# Side-chain choices in a minibinder for a Sphingomonas DUF4402 domain-containing protein

Target sequence: MDYRKLLVAAALAAGLSAPAQAVPVSAAPDATGRALILVPLTLTKIDDLAFGTIVPSASVSGTVTINATTGARSVTGGVAAYPSDFGHRAYFGGAGSPNQQVIVAVTAPDELTSTTNSADKIPVLALTLDGSPIRSINPTTRTFFFGVGGVIEIGANQPEGLYESTFEVTATYL

Starting binder: MNKLFLFIYYEKGKYVVLVAVDGENSEVEFIYKAGAFDSLEEAKASLDKAEKKAKRLAKKAFGLEGFEVIVEVFDRKDNQ

Every structure and outcome here reflects how a structure prediction model sees the interface, and none was measured in a laboratory.

## The binder's sheet face

Problem: Binder Phe7, on strand 1, rests against target Ile103, Pro133 and Ile134, while Phe62, on the binder's helix, meets target Ala126 and Val151. What does F7I/F62V do?

Solution: Predicted binding is reduced, so the starting design remains the reference for comparison. Ile7 reaches only Ile103 and Val62 merely grazes its partners, although binder Ala61 gains contact with target Leu125. The smaller side chains probably cover these nonpolar patches less well than rings.

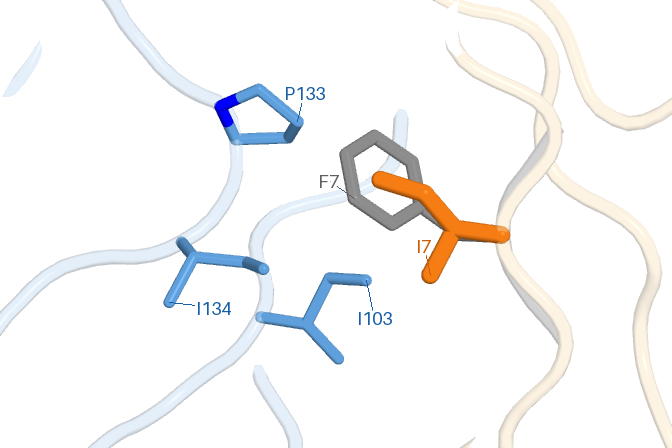
F7I beside target Ile103, Pro133 and Ile134, with the old side chain gray, the new one orange and target residues blue. Dashes in these pictures mark polar contacts in a single prediction; the discussion ignores those that don't recur across predictions.

Problem: F7V/K14R replaces the same Phe7 ring along with binder Lys14, a strand 2 residue with no stable target contact. How does this variant fare?

Solution: Computed binding goes down sharply. Val7 keeps only target Ile103, Arg14 finds no partner, and binder Glu11 loses its hydrogen bond to target Thr170. Uncovering target Pro133 and Ile134 probably contributes.

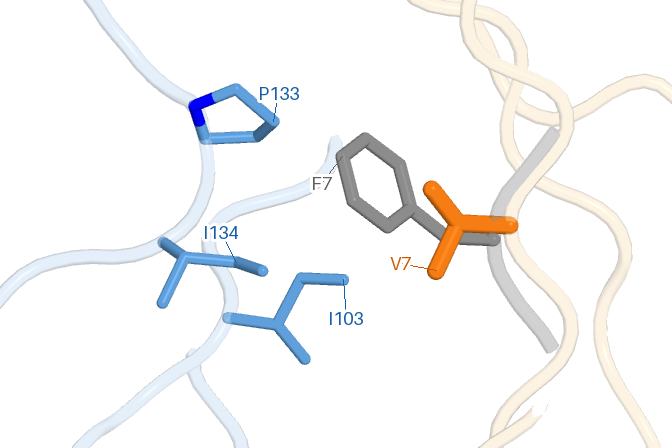
F7V with target Ile103, Pro133 and Ile134.

Problem: Binder Glu11, on strand 1 with Phe7, hydrogen-bonds to target Thr170 and Thr172. What follows from F7L/E11N?

Solution: The predicted loss is large. The model cannot place the binder with confidence, so there are no contacts to interpret. Leucine may be a poor substitute for a flat ring, but the two mutations cannot be separated.

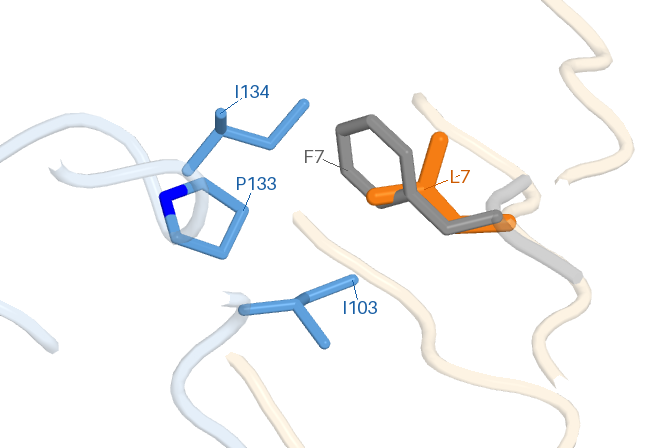
F7L with target Ile103, Pro133 and Ile134.

Problem: Binder Tyr9, on strand 1, touches target Ile103 and Thr172, and binder Leu18, on strand 2, touches target Ile103, Ala105 and Pro133. What about Y9V/L18G?

Solution: This variant is far less likely to bind, by the model, and no reliable binding arrangement emerges. Trimming both side chains may hollow out the surface facing Ile103, and glycine may also loosen the strand.

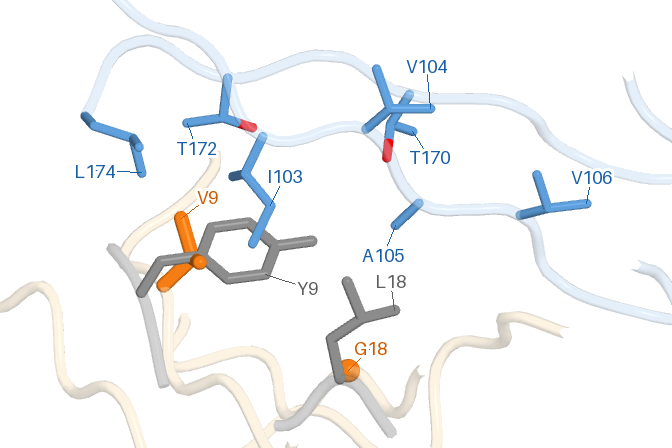
Y9V/L18G with target residues including Ile103, Ala105 and Thr172.

## The binder's strand 3, loops and helix

Problem: Binder Lys33, on strand 3, touches target Ala105, pairs with the backbone of Val106 and hydrogen-bonds to Thr170. Binder loop residue Asn79 touches target Leu174 and bonds to its backbone. What does K33N/N79L do?

Solution: The modelled interface deteriorates. Asn33 only brushes target Val106 and Thr107, and Leu79 makes no lasting contact. Binder Glu11 also loses Thr170, while binder Glu29 picks up target Leu129. The combined loss of packing and hydrogen bonds is a plausible cause.

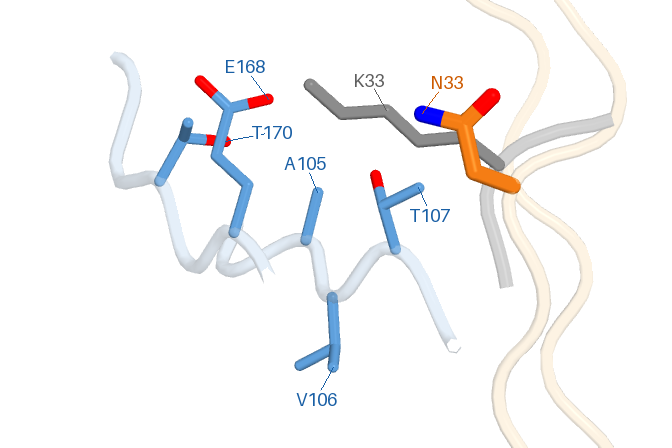
K33N with target residues including Ala105, Val106 and Thr170.

Problem: Binder Val28, in the loop before strand 3, leans on target Leu129, and binder Phe7 covers target Ile103, Pro133 and Ile134. How does F7Y/V28D fare?

Solution: Predicted binding is greatly improved, and this variant becomes the reference. Tyr7 keeps the ring's contacts. Asp28 lies against target Asn67 and Ala68, hydrogen-bonding to the backbones of Ala68 and Thr69 and to the Thr69 side chain. A carboxylate suits such amide and hydroxyl donors, which may explain part of the gain, though neither mutation is isolated. Elsewhere, binder Tyr9 reaches target Leu174, binder Asn79 bonds to the backbone of target Tyr173, and binder Lys33 loses its hydrogen bonds.

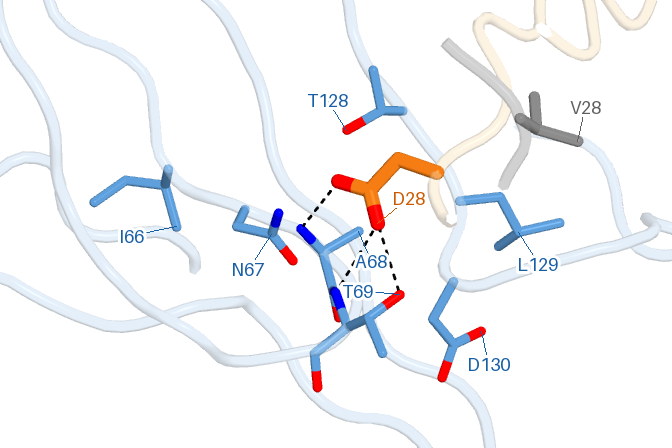
V28D with target residues including Asn67, Ala68, Thr69 and Leu129.

Problem: Binder Tyr7 covers the target's Ile103 patch, and binder Phe62 now meets target Ala126, Thr128 and Val151. What happens with Y7F/F62Y?

Solution: Computed binding goes down. Phe7 keeps the same partners, but Tyr62 loses Ala126. Binder Tyr9 leaves target Leu174, while binder Asp28 adds Thr128. A hydroxyl may be useful at position 7, awkward at the largely nonpolar site of 62, or both.

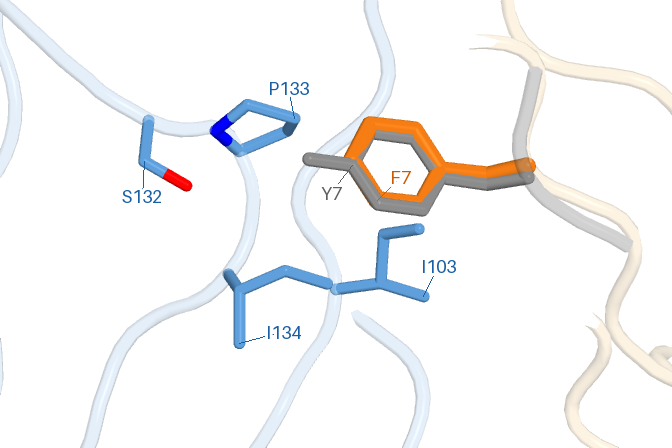
Y7F with target Ile103, Ser132, Pro133 and Ile134.

Problem: Binder Glu29, on strand 3, pairs with the backbone of target Leu129 and touches Gly131. What does E29K/F62Y do, changing it together with the same helix ring?

Solution: The modelled interface deteriorates badly. Lys29 keeps those contacts and adds target Ser132 and Pro133, Tyr62 again loses target Ala126, and binder Asn79 releases target Tyr173. Tyr62 is suspect in both variants, but the contacts do not explain this larger drop.

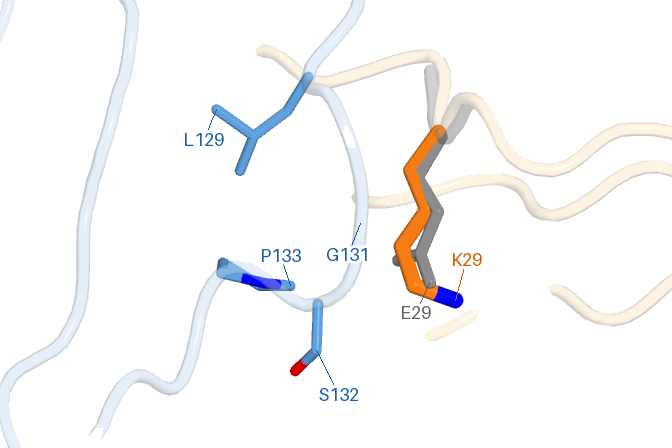
E29K with target Leu129, Gly131, Ser132 and Pro133.

Problem: Binder Asp28 bonds to target Ala68 and Thr69, and its neighbour Glu29 pairs with target Leu129. What follows from D28V/E29P?

Solution: A large predicted loss follows. Val28 shifts to target Leu129 and Gly131, taking over the backbone pairing, while Pro29 only skims target Ala126 to Thr128. Binder Lys33 regains target Val106, and binder Asn79 loses target Tyr173. Valine cannot make aspartate's side-chain bonds and proline lacks an amide hydrogen, so both may contribute.

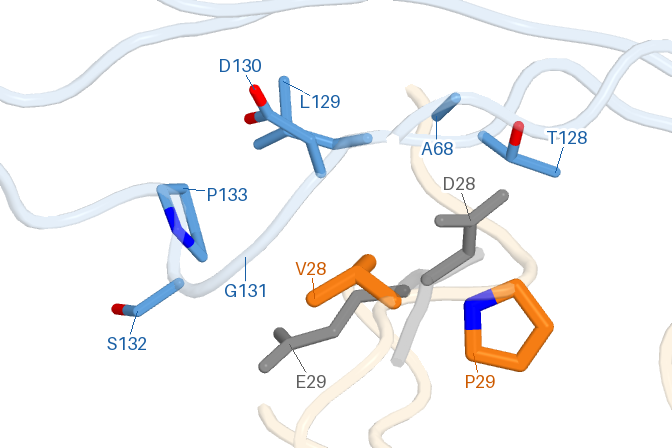
D28V/E29P with target residues including Ala68, Leu129 and Gly131.

Problem: Binder Phe30, on strand 3, sits against target Ala126, while Leu57 in the binder's helix has no regular target partner. How does F30M/L57K fare?

Solution: Computed binding goes up, making this the reference. Met30 keeps Ala126, Lys57 grazes target Leu125, and binder Lys60 settles against that leucine. Binder Lys33 recovers its bonds to target Val106 and Thr170, although some contacts with target Thr172 to Leu174 fade. Strand 3 and the helix may seat better, through either mutation or both.

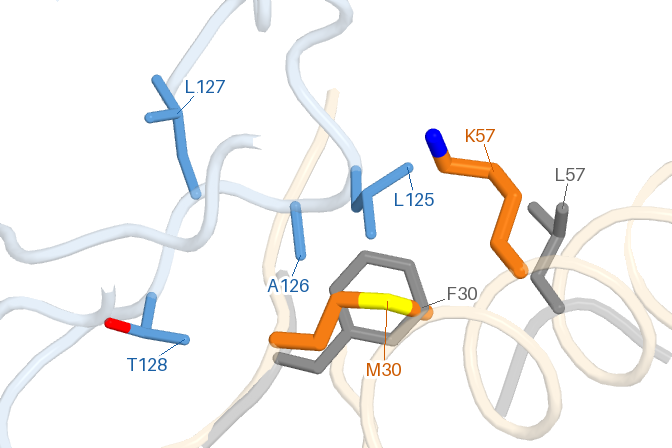
F30M/L57K with target Leu125, Ala126, Leu127 and Thr128.

## The middle and rim of the interface

Problem: Binder Ile31, on strand 3, touches target Val106, Thr128, Leu129 and Pro133 and pairs with the Leu127 backbone. Binder Phe74, on strand 4, meets target Ile134 and Leu174. What does I31V/F74Q do?

Solution: Predicted binding is essentially unchanged, and the reference stays. Val31 retains only Leu129 and the backbone bond, Gln74 retains Leu174, and binder Glu11 packs against target Thr172. Backbone pairing may matter more than bulk at position 31.

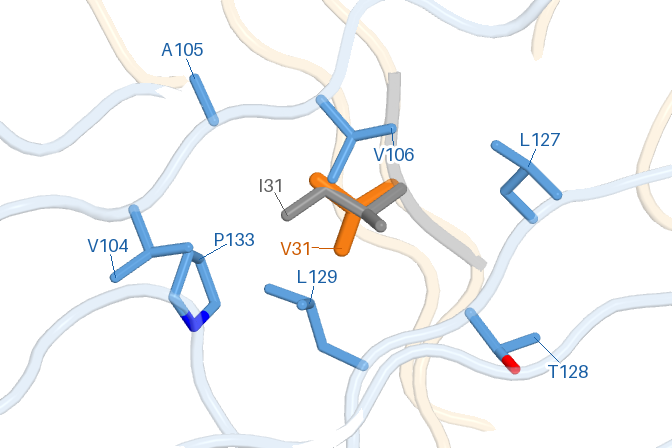
I31V with target residues including Val106, Leu127 and Leu129.

Problem: Binder Leu18 lies against target Ile103, Ala105 and Pro133, and binder Phe74 against target Ile134 and Leu174. What about L18M/F74Y?

Solution: Computed binding holds level, and neither mutation is kept. Both new residues retain their partners, probably because each resembles the one it replaces. Binder Ile31 loses target Thr128 and Pro133, while binder Glu11 gains packing with target Thr172.

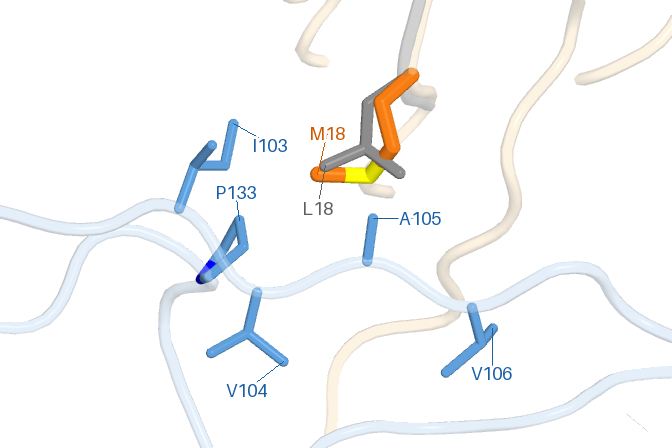
L18M with target residues including Ile103, Ala105 and Pro133.

Problem: Binder Met30 touches target Ala126, and binder Asn79 now lacks a lasting contact. What happens with M30L/N79L?

Solution: The variant is about as likely to bind, by the model, so the reference stands. Leu30 still meets Ala126 and Leu79 stays free. Another aliphatic side chain seems to serve equally well at position 30.

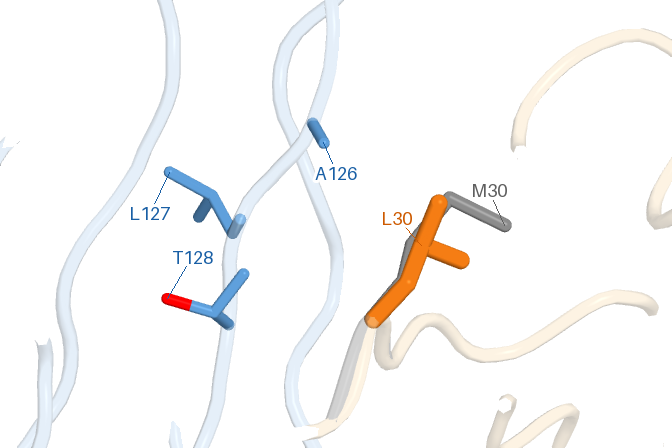
M30L with target Ala126, Leu127 and Thr128.

Problem: Binder Glu11 hydrogen-bonds to target Thr172, and binder Leu18 faces target Ile103, Ala105 and Pro133. How does E11R/L18A fare?

Solution: There is no clear predicted gain or loss, and the reference is retained. Ala18 loses touch with the target, but Arg11 lies along target Thr170 and Thr172, bonding to Thr172 and the Ala171 backbone. Binder Lys33 forms a salt bridge with target Glu168, and binder Tyr9 reaches target Leu174. These additions may offset lost packing at binder positions 18 and 31.

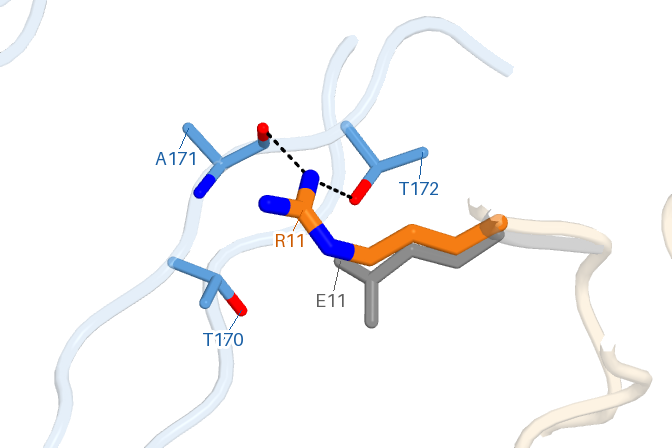
E11R with target Thr170, Ala171 and Thr172.

Problem: Binder loop residue Glu27 brushes target Thr69 and Leu129 to Gly131, while binder Glu29 pairs with Leu129 and touches Gly131. What does E27P/E29V do?

Solution: The modelled interface is about as good as before, and the reference stays. Pro27 grazes target Asn67, and Val29 preserves both contacts. Backbone pairing needs no glutamate, which probably explains the tolerance.

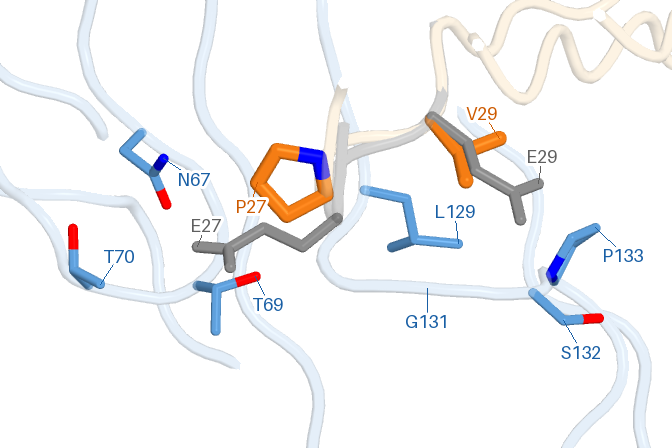
E27P/E29V with target residues including Asn67, Leu129 and Gly131.

Problem: Binder Tyr10, on strand 1, lightly touches target Thr172, and binder Met30 rests on target Ala126. What follows from Y10F/M30R?

Solution: Predicted binding is reduced. Phe10 remains marginal, and Arg30 keeps Ala126 and adds target Thr128, but binder Lys33 loses target Ala105, Val106 and Thr170. A charged side chain beside nonpolar Ala126 may unsettle strand 3, though Y10F could contribute.

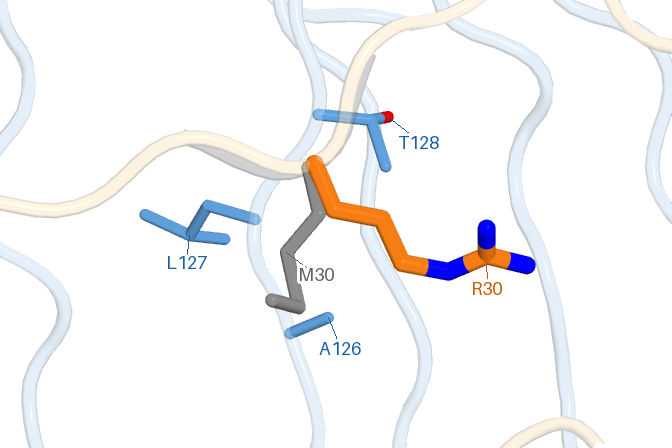
M30R with target Ala126, Leu127 and Thr128.

Problem: Binder Glu27 skims the target near Thr69 and Gly131, and binder Phe74 touches target Ile134 and Leu174. How does E27K/F74R fare?

Solution: Computed binding stays about the same, and neither mutation is carried forward. Lys27 makes a backbone bond with Gly131. Arg74 keeps Leu174 and exchanges Ile134 for a hydrogen bond to target Gln101, perhaps an even trade.

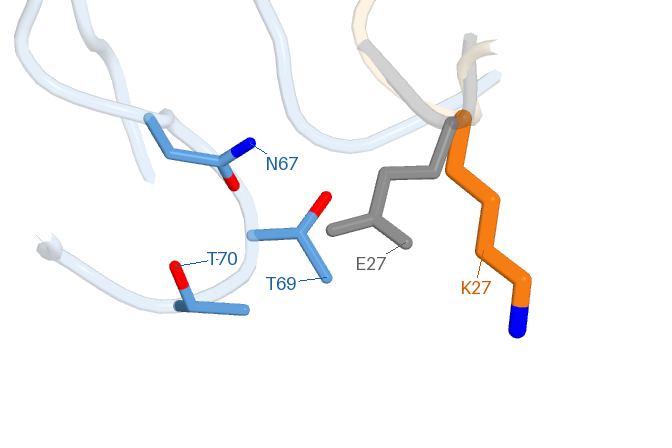
E27K with target Asn67, Thr69 and Thr70.

## What the target wants

The best design overall carries F7Y/V28D/F30M/L57K and has much better predicted binding than the start: MNKLFLYIYYEKGKYVVLVAVDGENSEDEMIYKAGAFDSLEEAKASLDKAEKKAKRKAKKAFGLEGFEVIVEVFDRKDNQ

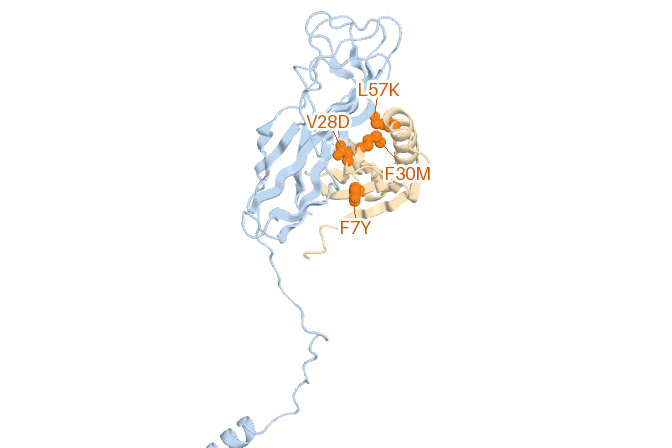
The final complex, with the target pale blue, the binder pale orange and side chains that differ from the start as orange spheres.

The predictions favor an aromatic ring at binder position 7 over target Ile103, Pro133 and Ile134, supported by binder Tyr9 and Leu18, and phenylalanine at 62 against target Ala126 and Val151. They also favor aspartate at 28, bonding to target Ala68 and Thr69. Binder strand 3 pairs with the target backbone through positions 29, 31 and 33, and does best with methionine or leucine at 30 and lysine at 33. Positions 27 and 74 accept varied chemistry, and alanine at 18 is tolerated alongside arginine at 11.

The predictions disfavor binders with aliphatic residues at 7, valine or tyrosine at 62, proline or lysine at 29, arginine at 30, asparagine at 33, or Val9 combined with Gly18. Because the mutations all come in pairs, each single-position preference remains an inference.